Side-chain replacements in a minibinder against azurin

Target, azurin: MTSRLALLALPFLFAATAQAHEHAAPAAPPATQTSQATPQGCAVDVQGQPGKKFEPSHIVVPATCTEFTVRLIHTGKNSKEKAGHNWVLTKTADIDQVMLDGMRAGPQDDWLVPNDARVLAKTPMLGGGETATVTFPVSRLAAGESYTFYCSFPAHAEMMRGTLALAR

Starting binder, 78 residues: MTLEEYHMKRFMKFASALEALKEALRKEKDKERKEFLKDMIRDTFNNLLGAKEKTEDKEIPEKIVKKDKKEVPKMMKL

Computed backbone of the complex, before any changes:
């Protein structure tokens, strides 16, 4: 059993190696990597994909945020007249009526009623390869309330949806 | 929820969308926006009839439908 120790060279690297271990592991929470990877943690990139899908399809807004930012990226190739995407946030209870009233309003305001108070946040309608951002105050959200986001393009509006919640 | 119940809910929602778009068309004055609305109405009507759901709705949850692999082709033949 040698008390070796010496200490000499090798011990010096203990701390460095240990610190690298500790900081690397907790820095990668997989669930919301993109949202937490931003400097503020109060933003998310959302893809509007071909096939009427949002990725991610579930967004959790940290309660520590004063504002939250969504950057929508249309990853398809079609023009906005053929397969447009936007990101429109409502209470889940309001979504079907907001959607149908928007369809009745027509295309002039991206298939939304102008200044619809039930729309908590929205991006413009995008064509393929385009991006847009929207920033909204987190005070519009209540913990325990159910929110839905959708694309108001009529061919997408029923099936292209996701959920959003304020973290507790 | 049964498969039949799922299809009935989709039918009713497309029917509601179709009526909303027809109302928008009736009120629209601009020729270019009218043509856009007619295209949307046609697409919504085709989805309602199921004549096109087969190809465009490939992302429709085939697993939910249980498709049995052959179900989609049969529908498309009719």
């Amino acid at each position: 059993m040698t008390s070796r120790l010496a200490l000499l060279a090798l011990p010096f690297l203990f701390a460095a190696t240990a610190q690298a271990h500790e900081h690397a592991a907790p820095a990668a929470p997989p669930a919301t990597q993109t949202s937490q990877a931003t400097p503020q943690g109060c933003a998310v990139d959302v893809q509007g994909q071909p096939g009427k899908k949002f990725e991610p399809s579930h967004i959790v807004v940290p309660a520590t945020c004063t504002e939250f930012t969504v950057r929508l990226i249309h990853t398809g190739k079609n023009s906005k007249e053929k397969a447009g995407h936007n990101w429109v946030l409502t209470k889940t209870a309001d979504i079907d009526q907001v959607m149908l009233d928007g369809m009745r309003a027509g295309p002039q305001d991206d298939w939304l009623v102008p200044n619809d108070a039930r729309v908590l946040a929205k991006t413009p309608m995008l064509g393929g390869g385009e991006t847009a951002t929207v920033t909204f105050p987190v005070s519009r959200l209540a913990a325990g309330e159910s929110y839905t986001f959708y694309c108001s393009f009529p061919a997408h509006a029923e099936m292209m949806r996701g959920t959003l919640a304020l973290a507790r | 929820m049964t498969l039949e119940e799922y299809h009935m809910k989709r039918f009713m929602k497309f029917a509601s969308a179709l009526e909303a778009l027809k109302e928008a068309l009736r009120k629209e004055k601009d020729k270019e926006r009218k043509e856009f609305l007619k295209d949307m109405i046609r697409d919504t009507f085709n989805n309602l009839l199921g004549a096109k759901e087969k190809t465009e709705d490939k992302e429709i949850p085939e697993k939910i439908v249980k498709k049995d692999k052959k179900e989609v082709p049969k529908m498309m033949k009719l």

The site comprised a helical stretch of azurin around L100, M103 and R104, and loops carrying P107, W111, F153, P154 and E158. Helix 1 of the binder lay mainly against the helical stretch, and helix 2 against the loops. All structures and outcomes here came from computational prediction, and no binding was measured. Each candidate was made from the best design so far and compared with it. Replaced residues belong to the binder, and the partners they touched belong to azurin.

1. A20M lengthened a helix 1 alanine that rested on azurin M103. The candidate scored far below the starting design. It could not be placed reliably on the target, so its contacts were unknown. A long methionine may not have fitted between the two helices.

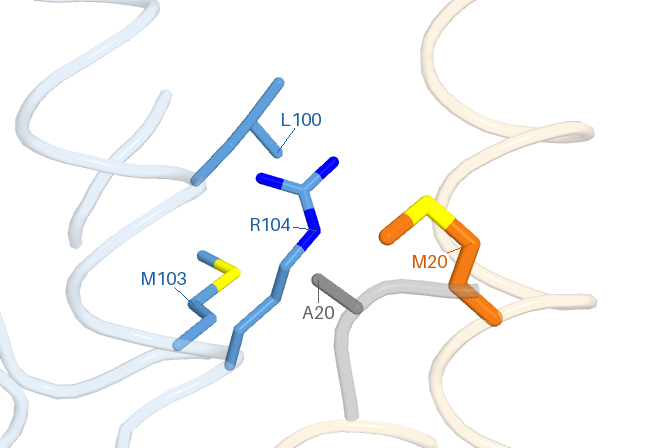
A20M laid onto the earlier pose near azurin L100, M103 and R104, with the old side chain gray, the new one orange and target residues blue. Dashes in these pictures mark polar contacts in a single prediction; the discussion ignores those that don't recur across predictions.

2. A17W+R33F+F36V changed both interface helices. A17 had touched M103, R33 had touched P107 and Q108, and F36 had lain against E81, P107 and W111. The set was computed to be highly unfavorable. No dependable pose emerged. Crowding by tryptophan and loss of the ring at 36 were both plausible causes.

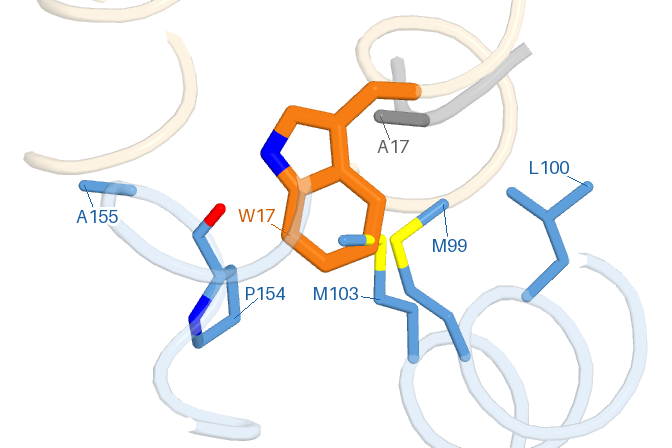
A17W overlaid on the earlier pose, among azurin M99, L100, M103, P154 and A155.

3. R33D+F36G+E59K reversed the charge beside P107 and Q108, removed the ring that met E81, P107 and W111, and altered a helix 3 residue with no lasting target contact. This was a much poorer predicted binder, and its placement was uncertain. Glycine offers no side chain for packing and tends to destabilize helices, which may have contributed.

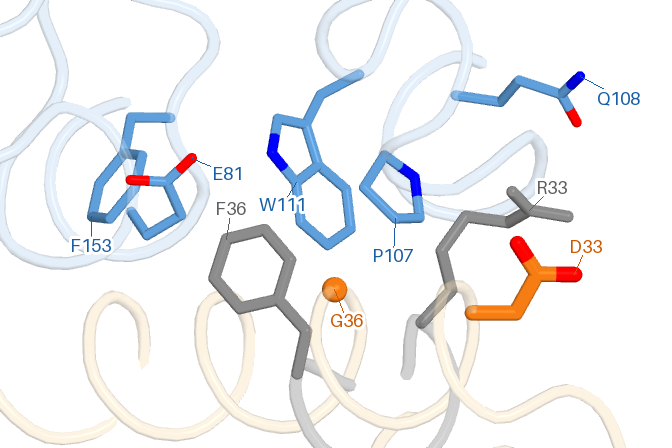
F36G and R33D on the earlier pose, with azurin E81, P107, Q108, W111 and F153.

4. K13H replaced a helix 1 lysine that formed a salt bridge with E158 but also sat near the positive charge of azurin R161. It scored below the starting design. The binder shifted, and H13 touched M99 and E158 without the salt bridge. The ring's packing apparently did not make up for the lost ion pair.

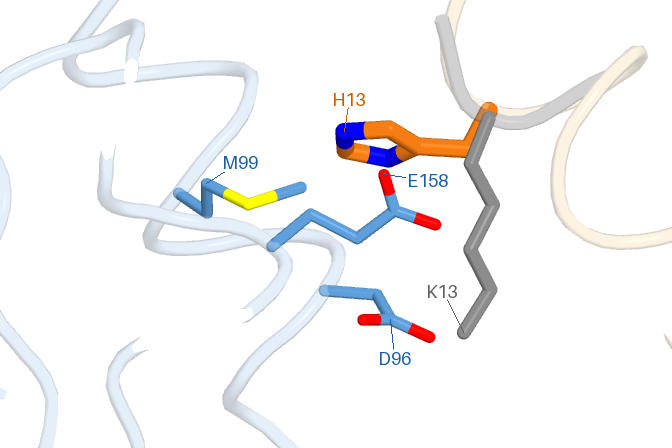
K13H beside azurin D96, M99 and E158.

5. A24Y+L37Y+M40V altered the alanine against R104, the leucine against P107 and W111, and the methionine against W111, F153 and P154. The result was a far poorer predicted binder, docked in a different way. Y24 hydrogen-bonded to the A105 backbone and touched G106 and P107, while Y37 kept the leucine's partners. V40 reached only P154, so reduced cover of the target's aromatic rings was one possible cost.

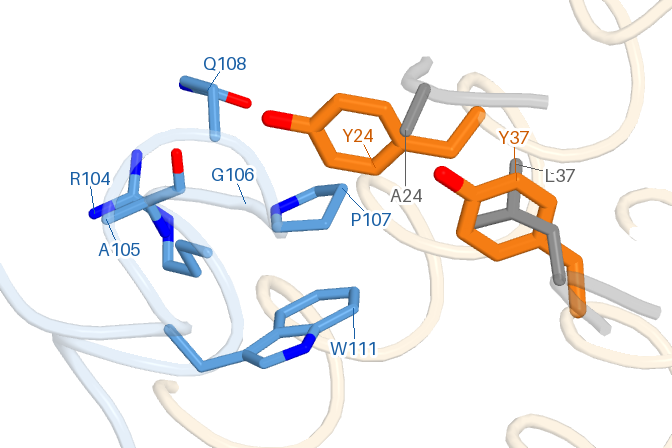
A24Y and L37Y near azurin A105, G106, P107 and W111, with the old binder laid onto the new pose.

6. E59K, now alone, reversed a helix 3 charge that had no persistent partner on azurin. It scored about level with the starting design and was not kept. The pose moved, but K59 also stayed out of steady contact. This suggested that the helix 2 replacements had been the trouble in candidate 3.

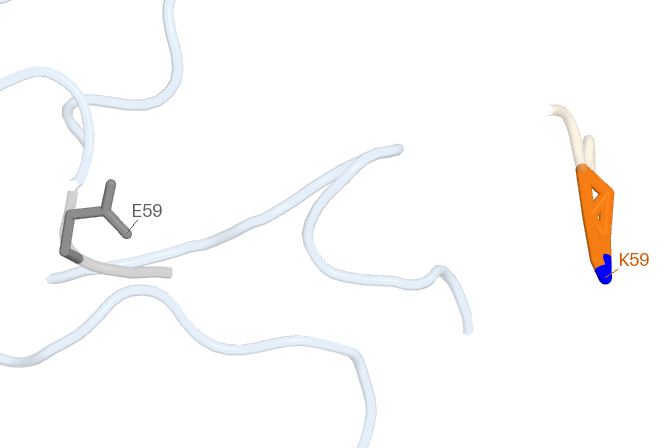
E59K with the old binder laid onto the new pose and no azurin residue near enough to draw.

7. A24Y+M40L+E59H changed the alanine next to R104, the methionine on W111, F153 and P154, and the noncontacting helix 3 glutamate. The combination was computed to be strongly unfavorable, and no reliable complex was obtained. As in candidate 5, tyrosine at 24 came with loss of M40, so their effects could not be separated.

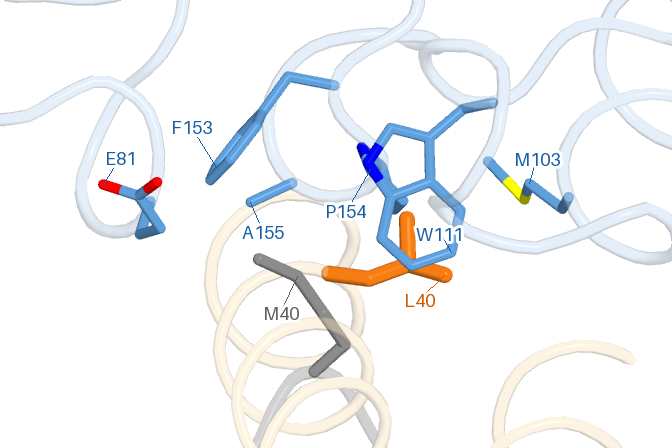
M40L on the earlier pose, near azurin M103, W111, F153 and P154.

8. E23D shortened a helix 1 glutamate that lay against R104 and formed a salt bridge with it. The replacement was computed to be roughly neutral and was not carried forward. D23 preserved both interactions, presumably because the flexible arginine could reach either acid.

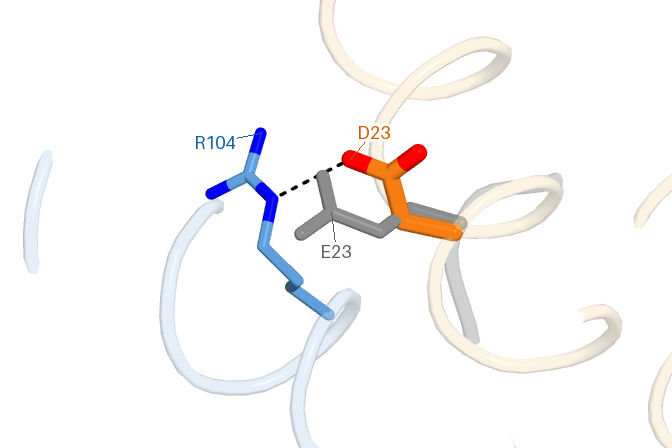
E23D next to azurin R104.

9. K13R+S16T+A24E changed three helix 1 residues, which had contacted E158, L100 and R104, respectively. The candidate scored far below the starting design. With no trustworthy pose, contacts could not explain the drop.

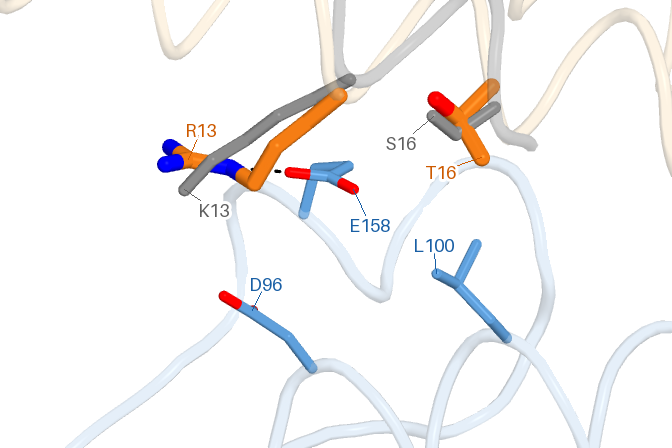
K13R and S16T with azurin D96, L100 and E158.

10. E23W put a large aromatic group in place of the acid paired with R104. It gave a much poorer predicted binder. In a shifted pose, W23 still touched R104, but the salt bridge was gone. Taken with E23D, this suggested that charge mattered more than surface area here in the starting design.

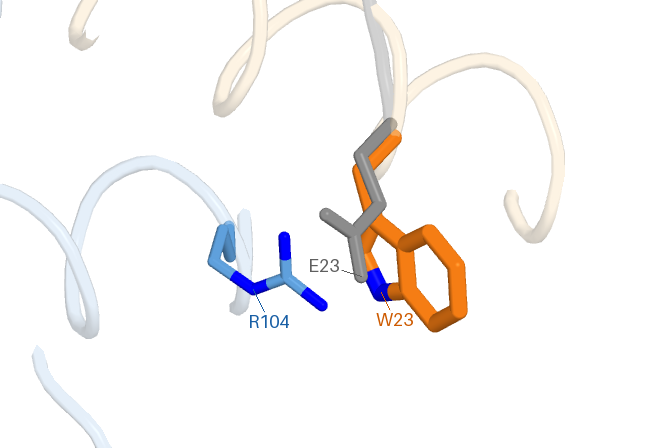
E23W next to azurin R104.

11. K13V put a short, nonpolar side chain in place of the lysine that paired with E158 and lay near R161. It was computed to be highly favorable and became the best design so far. The binder shifted and V13 rested against D96. Binder M40 gained contact with A155, and binder R10 gained a salt bridge to D96, although it also came near the like charge of R161. Histidine had also removed the lysine without benefit, so the gain probably owed something to valine's compact shape letting the helix settle differently.

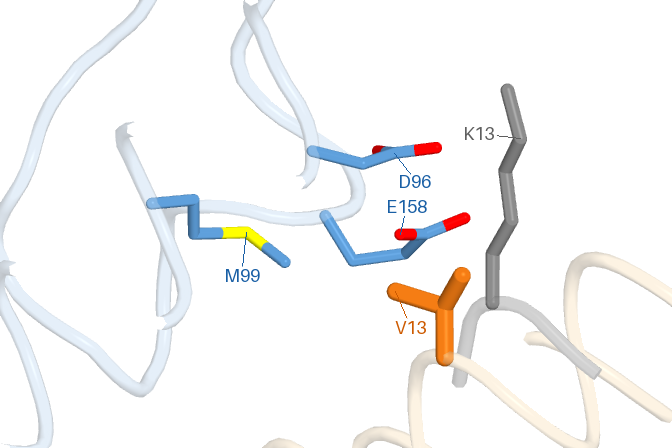
K13V near azurin D96, M99 and E158, with the old binder laid onto the new pose.

12. F36L, made on the K13V design, removed the helix 2 ring that had met E81, P107 and W111 at the start. It scored far below that design. The pose moved and L36 touched only E81. Leucine was probably too small to span the surface covered by phenylalanine.

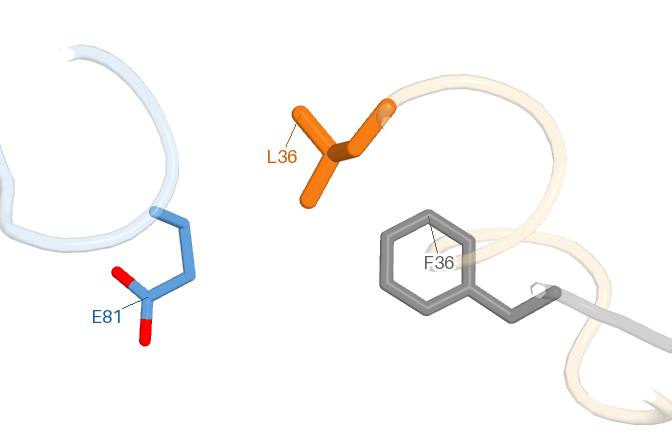
F36L beside azurin E81, with the old binder laid onto the new pose.

13. R10S+F14Y+N47L replaced the arginine bridging D96 and E158, a phenylalanine without a steady partner, and an asparagine hydrogen-bonded to the A155 backbone. This was a far poorer predicted binder than the K13V design, with no well-defined position on azurin. The loss of polar anchors on both helices was a reasonable, unproven explanation.

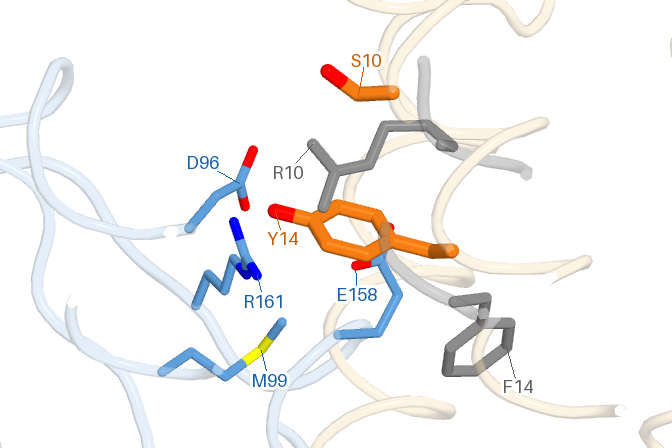
R10S and F14Y on the earlier pose, with azurin D96, M99, E158 and R161.

14. K9R+R33M+M40L changed two residues that grazed D96 and Q108, respectively, and the methionine covering W111, F153, P154 and A155. The set was computed to be very unfavorable. After a shift, R9 had no stable contact, M33 met P107 and W111, and binder F36 traded P107 for F153. L40 kept only P154 and A155. As with valine, a shorter, branched residue at 40 missed both aromatic rings, which may have contributed.

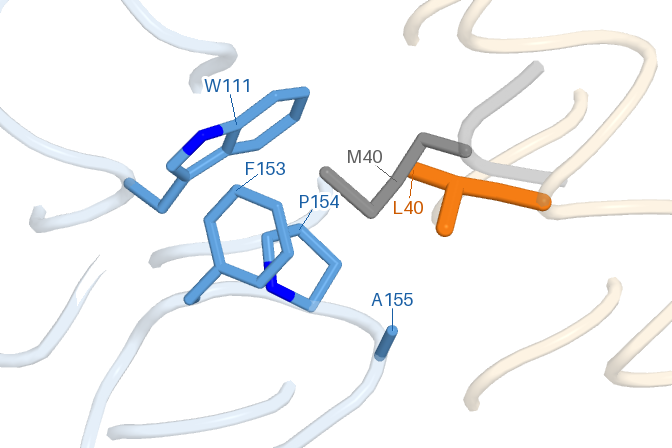
M40L among azurin W111, F153, P154 and A155.

15. A20I+A24K+K52A enlarged two helix 1 alanines, A20 on M103 and R104 and A24 on R104, and trimmed binder K52, which had no regular target contact. The candidate scored above the K13V design, and all three replacements were carried forward. I20 extended its packing to L100, while K24 lay along R104 and W111 and hydrogen-bonded to the R104 backbone. As the pose shifted, binder F36 reached K82 and binder D43 paired with azurin's own K52. Binder L21 lost W111, and binder E23 lost R104. Fuller packing around the target helix may have outweighed those losses, although no replacement was tested alone.

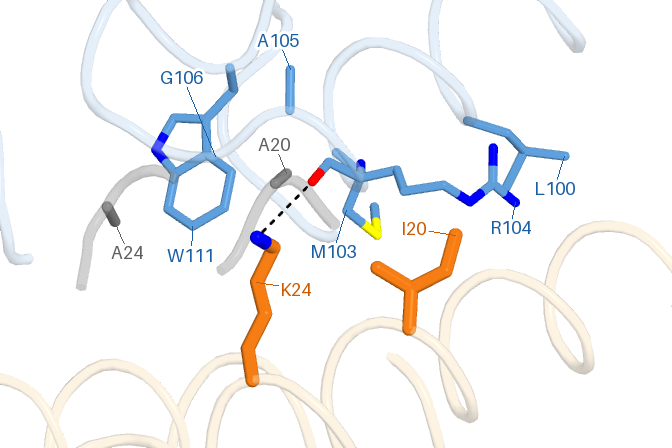
A24K and A20I near azurin L100, M103, R104 and W111, with the old binder laid onto the new pose.

16. F14S+A17R+I20V changed the phenylalanine now touching E158, the alanine on M103, and the isoleucine across L100, M103 and R104. It was a much poorer predicted binder than candidate 15 and could not be docked with confidence. Arginine may have been too large and polar to face M103, and the other two replacements removed packing surface.

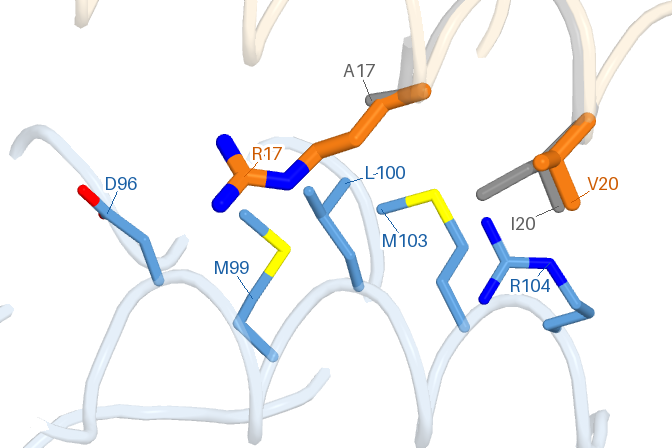
A17R and I20V on the earlier pose, with azurin D96, M99, L100, M103 and R104.

17. Y6N+I20W+M40I replaced a tyrosine that brushed E158, the isoleucine on L100, M103 and R104, and the methionine on W111, F153 and P154. It scored far below the best design so far. The pose was unresolved, leaving excess bulk at 20 and reduced reach at 40 as possibilities only.

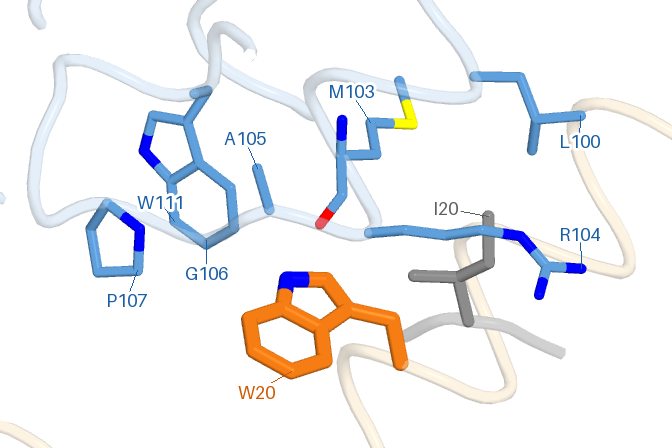
I20W near azurin L100, M103, R104 and W111.

18. I20M exchanged the branched side chain on L100, M103 and R104 for a longer, unbranched one. It was computed to be strongly unfavorable relative to candidate 15, and no reliable pose was found. Methionine had now fared badly here in two backgrounds, suggesting that shape mattered beyond hydrophobicity.

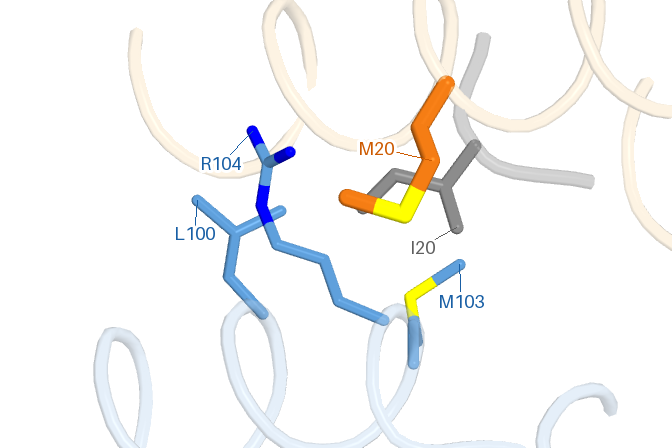
I20M beside azurin L100, M103 and R104.

The best design overall was candidate 15, which carried K13V+A20I+A24K+K52A and was a far better predicted binder than the starting design. Its interface was modelled with confidence.

Final sequence: MTLEEYHMKRFMVFASALEILKEKLRKEKDKERKEFLKDMIRDTFNNLLGAAEKTEDKEIPEKIVKKDKKEVPKMMKL

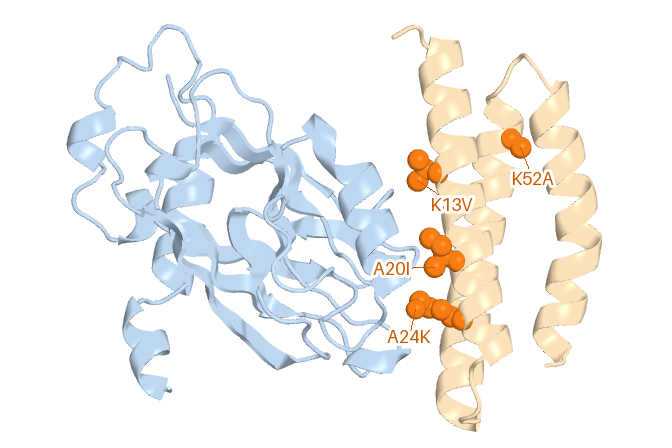
The final complex, with azurin pale blue, the binder pale orange and the side chains that differ from the start as orange spheres.

Against this site, the predictions favored a compact, mostly nonpolar face on binder helix 1. V13, S16, A17, I20 and L21 covered azurin D96, L100, M103, R104 and P154, with valine at 13 the only replacement shown to help by itself. K24 added a long side chain that reached W111 and the R104 backbone. On helix 2, they favored phenylalanine at 36 and, on evidence from combined replacements only, methionine at 40 across W111, F153 and P154. Complementary charges bordered this core: binder K9 paired with D96, R10 with D96 and E158, and D43 with azurin K52, while binder F14 lay against E158.

The predictions disfavored lysine or histidine at 13, methionine at 20, leucine at 36, and tryptophan at 23 while an acid there paired with R104. Large residues at 17, tyrosine at 24 and branched residues at 40 appeared only in poorly scoring combinations, so the case for avoiding them was less direct.